# Antibody swaps against UPF0179 protein Msp_0996

The starting design is an antibody Fv directed at UPF0179 protein Msp_0996 from Methanobacteriaceae. All structures and binding effects described here are computed predictions, with no laboratory measurement behind them.

Target: MITLIGTSLAKKGLVFIFYGGSSKCESCRFNRTCLNLEKGRKYIITNVKKVTHKCPLHKNGRVQTVEVEPATIRTAVETKKAYKGSTIIFRNPTCVCECENHDICYPEGLYNDDKCQIEEIGPELVCKNGRNLTEVILSH

Starting design: VH: QVQLVQSGAEVKKPGASVKVSCKASGYTFTKHDIHWVRQAPGQGLEWMGYIKPYDGKTKYNEKFKGKATMTSDTSASTAYMELSSLRSDDTAVYYCAREIELSGIFDYWGQGTTVTVSS VL: DIVMTQSPSTLSASVGDRVTITCKASQSINNKLAWYQQKPGKAPKLLISDASSLQSGVPSRFSGSGSGTEFTLTISSLQPDDFATYFCQQNKSYPLTFGQGTKLEIK

Co-folded model of the target and the binder:
């Protein structure tokens, strides 16, 4: 799919979270193109086009046309559920401990009740709450 | 084809820092994690951690937390590892290695970078 | 941490010999074991994954077996190119850990 991103960020392979637009975007002629992504979701830039447009909301005053795809999400699941090709229902953890795995356990780009497919499985993690967790790559 | 080329040997004094580079070619840089493995003289291999070029996130072996800092530059297809507050026991060969799809095993390795820390 | 222990530390053998190197894990790692070959001054090279799966381009004289806590690398007929140091590595859980290595020397 096609979207617009600030020119300083328009690099093939960049991963970003779409946070939505501002109130100024409601009257912008590029509204449908700039805001055609799902809020809170993670995307990867697959191609950078040469076309740029003026936008006062970005640091350099310009946005650039890029192609994006939904990004895969790296997170942890219970080891007993970690099977390549299986479908899981994502739920945010309820853990409150200080933990080296926080960024893995609280991934960006997913919501509760998302149906995700496990694309790859990795090594097991150490969990301070005694959970048996395995690192995985999810697609949504 | 797939190649990881590391920066050259470094000689440092205790207390200094060093930044080792690992330039990848022959594949899509963001599709594979880059791990760092050290080998002290006459010793075995020791996993240090990884960086995910995909989103810049890292995981460190607890032993190297605070010692090593791993970063990447997607536009240059290059991973970096910086070692701080160098000590003589940081003398080793440091390898970058490409992970097979989250597996925790490494199909391609850089040639290694010798870091020597001496007074 | 899962401790990987290799034996022997050094092995002397002749061209044409059959050799076996063993690797023991401090706890079950199922089949999550890789073998690497390292020649002096060179980076390790992946030989075997998942205890027994031979990597593309690795000669068929190399084979791996085992599961759980005990694993073996076998070279059925040594060639001059096989004199190197061999490492096992577990990929069951973080931190990833290697055996201390087995140096295979010419007798």
């Amino acid at each position: 799919m096609i979207t617009l991103i600030g020119t300083s960020l328009a690099k093939k392979g960049l991963v970003f979270i779409f946070y939505g637009g501002s109130s100024k975007c409601e009257s912008c002629r590029f509204n449908r193109t700039c805001l055609n992504l799902e809020k809170g979701r993670k995307y990867i830039i697959t191609n950078v086009k040469k076309v740029t447009h003026k936008c006062p909301l970005h640091k350099n005053g310009r946005v650039q046309t890029v192609e994006v795809e939904p990004a895969t999400i790296r997170t942890a699941v219970e080891t007993k559920k970690a099977y390549k090709g299986s479908t899981i229902i994502f739920r945010n953890p309820t853990c409150v401990c200080e933990c080296e795995n926080h960024d893995i356990c609280y991934p960006e780009g997913l919501y509760n009740d998302d149906k995700c497919q496990i694309e790859e499985i990795g090594p097991e993690l150490v969990c301070k709450n005694g959970r048996n967790l395995t690192e995985v790559i999810l697609s949504h | 084809q797939v190649q990881l080329v590391q920066s050259g040997a470094e000689v440092k004094k205790p207390g200094a820092s060093v930044k080792v580079s690992c330039k990848a070619s022959g594949y899509t840089f963001t599709k594979h994690d880059i791990h760092w493995v050290r080998q002290a003289p006459g010793q075995g291999l020791e996993w240090m951690g990884y960086i995910k070029p995909y989103d810049g996130k890292t995981k460190y072996n607890e032993k190297f937390k605070g010692k090593a800092t791993m970063t990447s530059d997607t536009s240059a297809s290059t991973a970096y590892m910086e070692l701080s507050s160098l000590r003589s026991d940081d003398t080793a060969v440091y390898y970058c290695a490409r992970e097979i799809e989250l597996s925790g095993i490494f199909d391609y390795w850089g040639q290694g970078t010798t870091v020597t820390v001496s007074s | 941490d899962i401790v990987m222990t290799q034996s022997p530390s050094t092995l002397s053998a002749s061209v044409g010999d059959r050799v076996t190197i063993t690797c023991k894990a401090s706890q079950s790692i199922n089949n999550k074991l890789a073998w690497y070959q390292q020649k002096p001054g060179k980076a390790p090279k992946l030989l075997i994954s998942d205890a027994s799966s031979l990597q593309s381009g690795v000669p068929s004289r190399f084979s791996g077996s085992g599961s759980g806590t005990e694993f073996t690398l076998t070279i059925s007929s040594l060639q001059p190119d096989d004199f190197a140091t061999y490492f096992c590595q577990q990929n069951k859980s973080y931190p990833l850990t290697f055996g201390q290595g087995t140096k295979l020397e010419i007798k």

Numbering is sequential along each chain. Binder residues are marked VH or VL, and unmarked residues are the target's.

VH L102 lies across the target strands carrying E120 to G122 and E135 to I137. VH D33 forms a salt bridge with R74, VH Y50 and VL Y94 hydrogen-bond to E135, and CDR-L3 holds the loop at E124. Each mutant is compared with the parent sequence, the best design so far.

## VH K57Y/VL S93R

Q: VH K57 forms a salt bridge with D103, and VL S93 touches E124. What is your call on VH K57Y/VL S93R: keep, cut or indifferent?

A: Keep; predicted binding improves, and both swaps enter the parent sequence. The tyrosine rests against R74 and I104, while the arginine stays on E124. The ring's packing may outweigh the lost salt bridge, though either swap could be responsible.

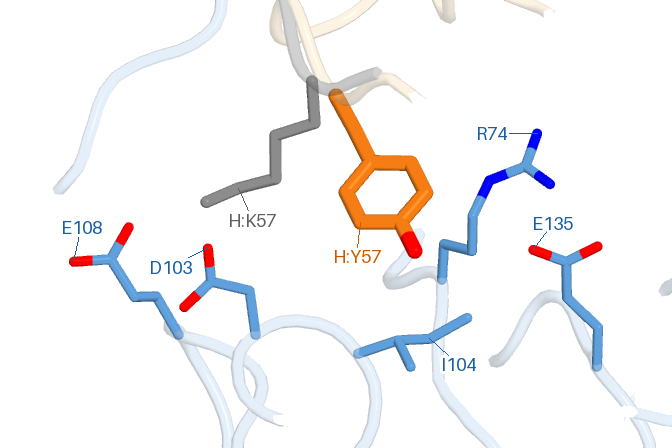
VH K57Y near R74, D103 and I104, with the old side chain gray, the new one orange and target residues blue. Only one of the repeated predictions is pictured each time, with dashes for its possible hydrogen bonds; only those that persist from model to model count as bonds in the text.

## VH L102S/VL Y94H

Q: VH L102 spans the strands, while VL Y94 meets P123 to L125 and E135. Does VH L102S/VL Y94H improve on the parent sequence?

A: No, predicted binding declines sharply. The mutant cannot be placed reliably, plausibly because both swaps remove nonpolar surface from central contacts.

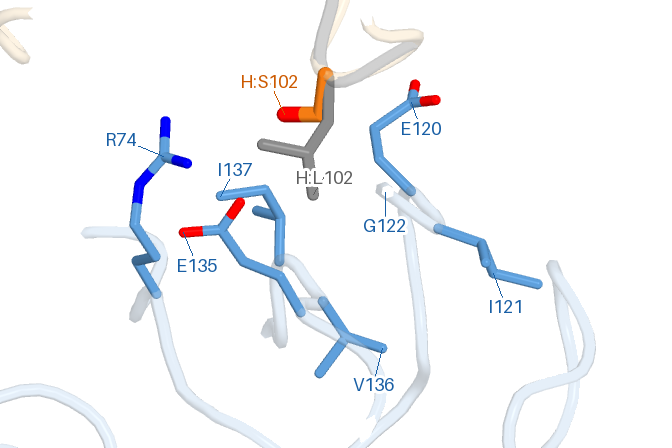
VH L102S overlaid on the parent's pose, near E120 to G122 and E135 to I137.

## VH K52Y/E101L

Q: VH K52 lies against R74 and VH E101 against E120, each facing a like charge. Does VH K52Y/E101L push affinity up or down?

A: Up, by prediction, and both swaps carry forward. The tyrosine contacts R74 and I137, and the leucine stays against E120. Relief of charge repulsion at either site, or both, is a likely reason.

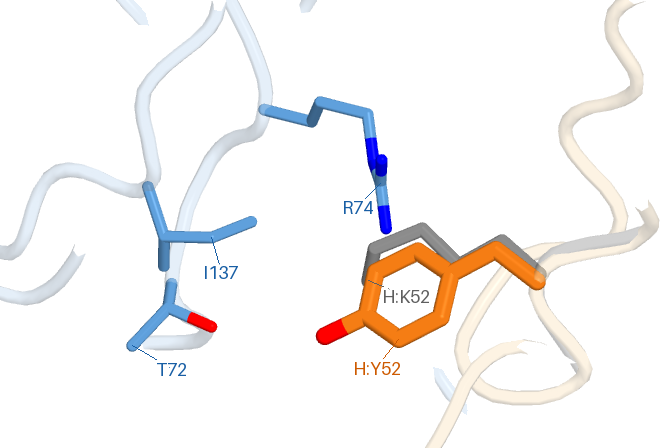
VH K52Y beside T72, R74 and I137.

## VH Y52Q/G104W

Q: VH Y52 contacts R74 and I137, and VH G104 grazes P123. What is the effect of VH Y52Q/G104W?

A: Negative, and strongly so in the prediction. No dependable binding arrangement emerges. Tryptophan may be too large for the glycine's space, and glutamine gives up the ring's packing.

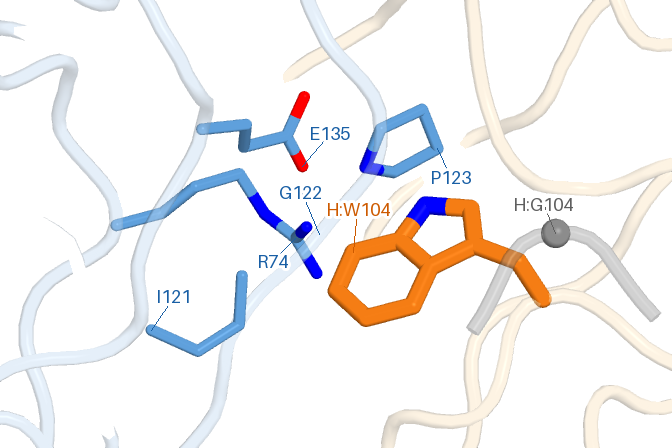
VH G104W with R74, I121 to P123 and E135.

## VH D33I/L101Y

Q: VH D33 pairs with R74, and VH L101 leans on E120. Would you keep or drop VH D33I/L101Y?

A: Drop it; modelled binding suffers. The isoleucine makes no lasting contact, the tyrosine only brushes E120, and VH Y50 stops packing against R74. Looser packing around R74 may contribute.

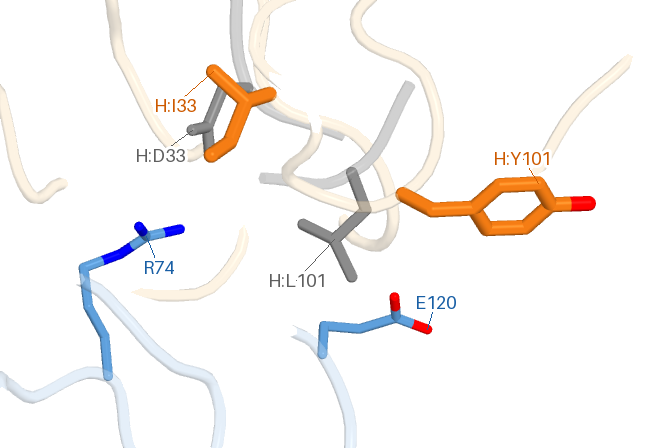
VH D33I/L101Y with R74 and E120.

## VH D33A/T58A

Q: VH D33 has its salt bridge to R74, while VH T58 makes no regular contact. Does VH D33A/T58A cost anything?

A: No cost; predicted binding roughly holds. Neither alanine engages the target, and VH D55 loses its bridge to K42. New contacts from VH K65 to E100 and VH S75 to K11 may compensate. The bridge to R74 appears dispensable here.

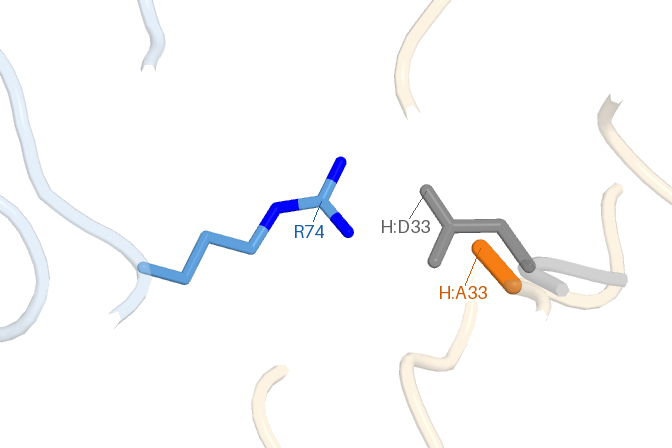
VH D33A beside R74.

## VH Y57N/VL K92F

Q: VH Y57 rests on R74 and I104, and VL K92 holds E124 by both backbone and charge. Is VH Y57N/VL K92F a keep, a cut or indifferent?

A: Cut; computed binding is far worse. The asparagine scarcely reaches I104, and the phenylalanine keeps the backbone hydrogen bond but cannot form the salt bridge. Either loss could matter.

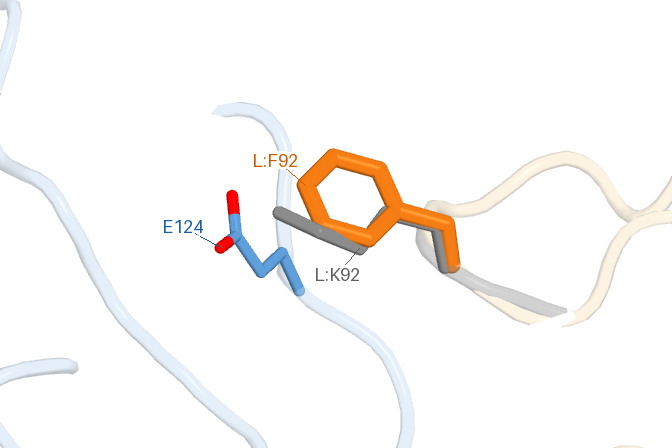
VL K92F beside E124.

## VH Y54H/L101D

Q: VH Y54 covers V15, I44 and A71 and hydrogen-bonds to the T72 backbone; VH L101 touches E120. Does VH Y54H/L101D improve binding?

A: No, it is predicted to decline. The histidine retains only V15, and the aspartate puts negative charge back beside E120. Reduced hydrophobic cover and renewed repulsion are both plausible causes.

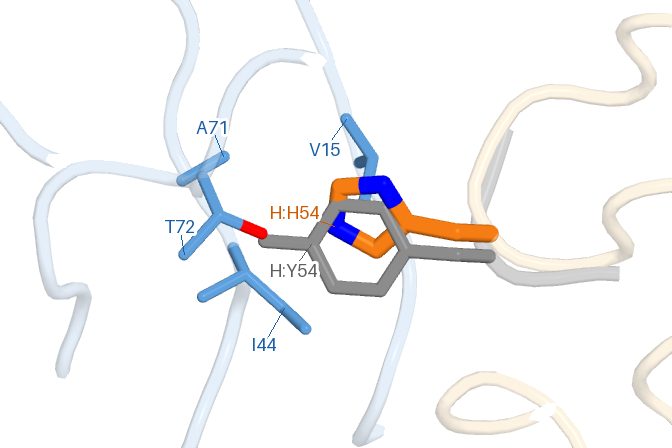
VH Y54H with V15, I44, A71 and T72.

## VH D55G/L101F

Q: VH D55 pairs with K42, and VH L101 sits against E120. Which way does VH D55G/L101F move affinity?

A: Down, as modelled. The glycine just skims V15, while the phenylalanine reaches E120 and I137. That added packing may not repay the lost salt bridge and a more flexible CDR-H2.

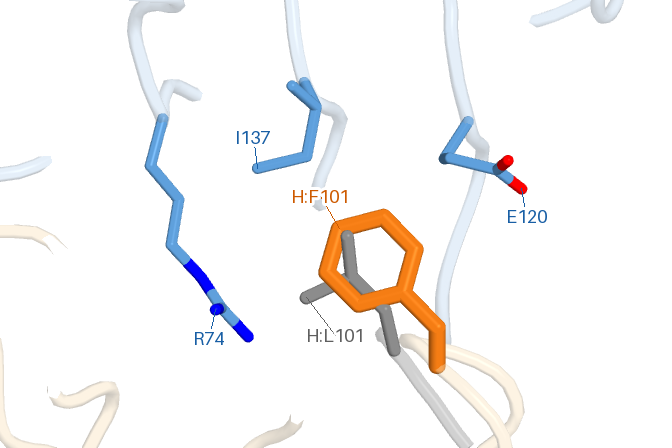
VH L101F with R74, E120 and I137.

## VH Y52E/VL R93I

Q: VH Y52 lies on R74 and I137, and VL R93 forms a salt bridge with E124. Briefly, what effect does VH Y52E/VL R93I have?

A: A strongly negative predicted effect, leaving the binder's placement uncertain. Glutamate might seem to suit R74, but it cannot supply an aromatic face, and isoleucine removes a charge that complemented E124. Both may hurt.

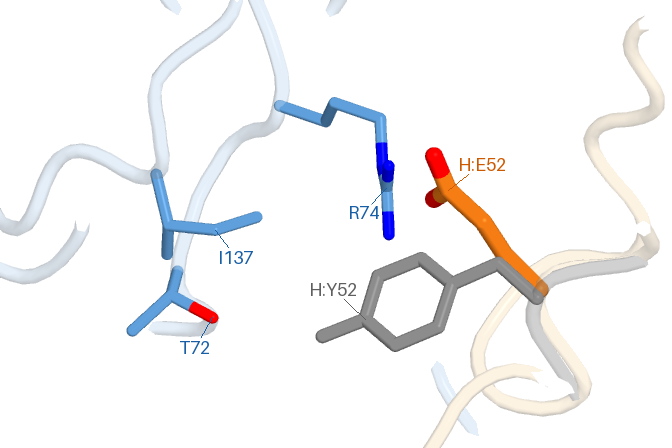
VH Y52E overlaid on the parent's pose, with T72, R74 and I137.

## VH D33I/L101G

Q: VH D33 meets R74, and VH L101 meets E120. Should VH D33I/L101G be kept or dropped?

A: Drop it; expected binding suffers. Neither new residue holds a contact, VH Y50 loses its packing on R74, and VH D55 loses its bridge to K42. Since alanine was tolerated at VH 33, isoleucine's branched bulk may be disturbing its neighbours.

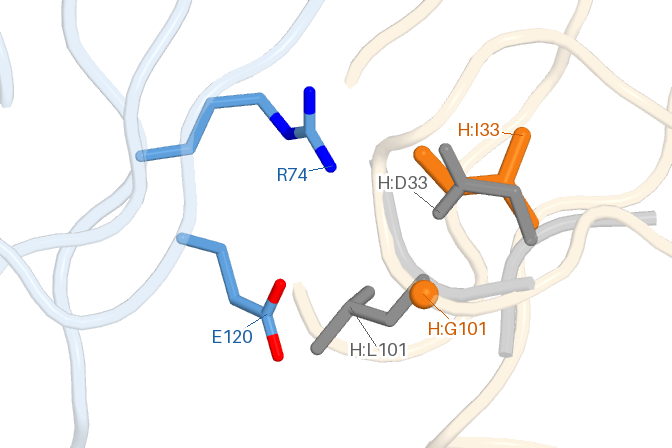
VH D33I/L101G with R74 and E120.

## VH D33V/VL Y94N

Q: VH D33 pairs with R74, while VL Y94 lies along P123 to L125 and hydrogen-bonds to E135. Is there a cost to VH D33V/VL Y94N?

A: Yes, much predicted binding is lost, and no trustworthy pose remains. Asparagine is probably too short to replace the tyrosine, and valine again puts a branched side chain at VH 33.

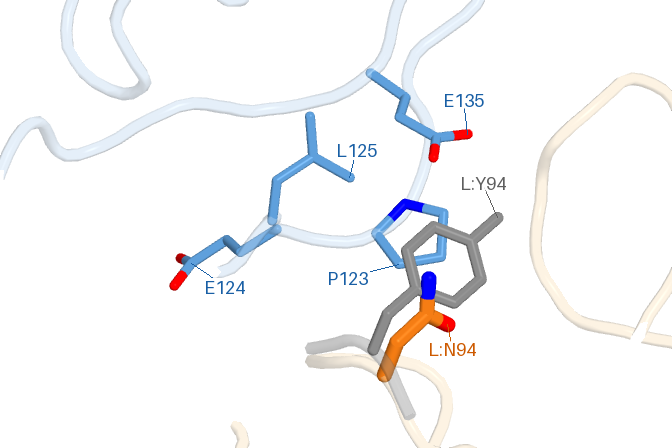
VL Y94N with P123, E124, L125 and E135.

## VH L101G/VL N91M

Q: VH L101 contacts E120, and VL N91 grazes P123. Your call on VH L101G/VL N91M: keep, cut or indifferent?

A: Keep; predicted binding improves, and this becomes the parent sequence. The glycine only brushes E120 and the methionine only brushes P123, so the contacts do not explain the gain.

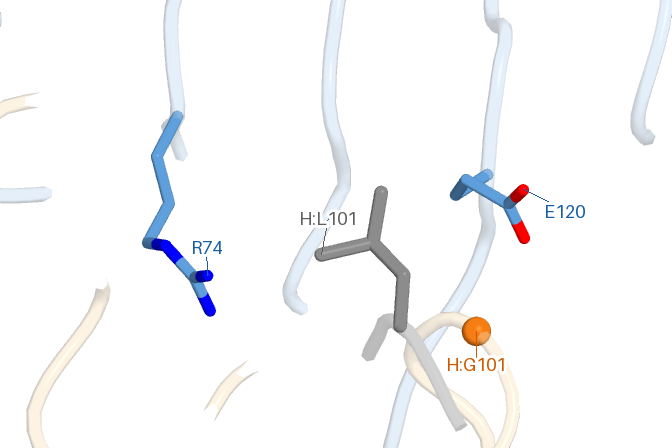
VH L101G with R74 and E120.

## VH Y52F/VL Y94L

Q: VH Y52 touches R74 and I137, and VL Y94 engages P123 to L125 and E135. Does VH Y52F/VL Y94L improve on the parent sequence?

A: No, computed binding declines steeply. The phenylalanine keeps R74 but loses I137. The leucine holds P123 to L125 but loses E135, and neighbouring CDR-L3 contacts with P123 and V126 go too. One or both tyrosines may be needed for their reach and hydroxyl group.

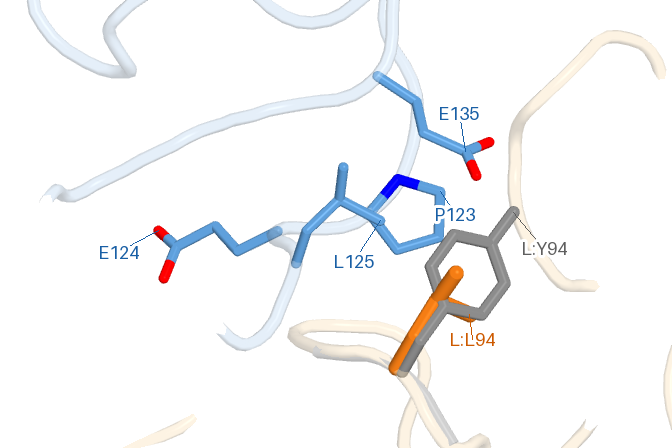
VL Y94L with P123, E124, L125 and E135.

## VH Y50W/K59I

Q: VH Y50 hydrogen-bonds to R74 and E135, while VH K59 lightly touches N101, L125 and E135. Does VH Y50W/K59I send affinity up or down?

A: Far down, by prediction, with no settled pose. Tryptophan is bulkier and lacks the tyrosine's hydroxyl, a likely problem, although the isoleucine may contribute.

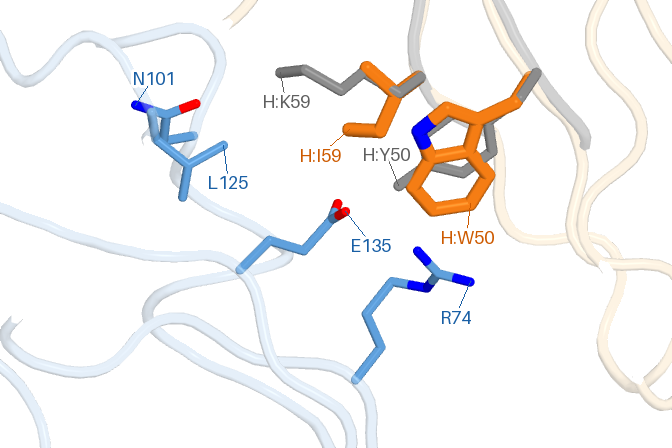
VH Y50W/K59I overlaid on the parent's pose, with R74, N101, L125 and E135.

## What the target wants

The best design carries VH K52Y/K57Y/E101G and VL N91M/S93R, and is predicted to bind far better than the start.

Final design: VH: QVQLVQSGAEVKKPGASVKVSCKASGYTFTKHDIHWVRQAPGQGLEWMGYIYPYDGYTKYNEKFKGKATMTSDTSASTAYMELSSLRSDDTAVYYCAREIGLSGIFDYWGQGTTVTVSS VL: DIVMTQSPSTLSASVGDRVTITCKASQSINNKLAWYQQKPGKAPKLLISDASSLQSGVPSRFSGSGSGTEFTLTISSLQPDDFATYFCQQMKRYPLTFGQGTKLEIK

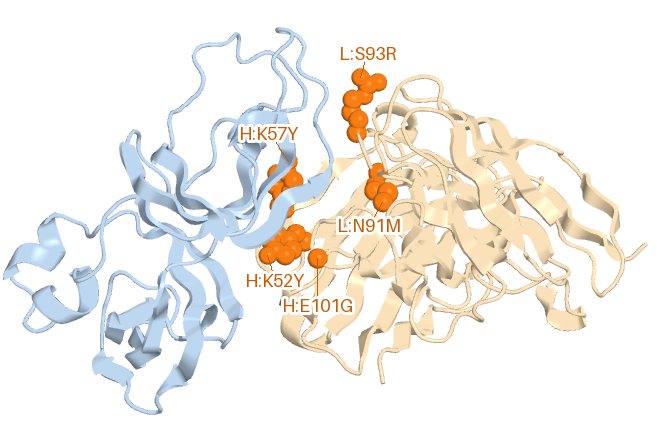
The final complex, with the target pale blue, the binder pale orange and side chains that differ from the start as orange spheres.

The predictions favor a tyrosine-rich CDR-H2, with VH Y50, VH Y52 and VH Y57 around R74, and VH Y54 over the hydrophobic patch at V15. They also favor leucine at VH 102 across the strands and tyrosine at VL 94, which joins VH Y50 in hydrogen-bonding to E135. Complementary charges complete the interface: VH D55 by K42, and VL K92 and VL R93 by E124.

Because the swaps came in pairs, each position's role is an inference. On that basis, the predictions favor aspartate or alanine over branched hydrophobic residues at VH 33, and glycine at VH 101 when paired with methionine at VL 91. They argue against a positive charge facing R74, a negative one facing E120, tryptophan at VH 50 or VH 104, and smaller replacements for VH L102 or the interface tyrosines.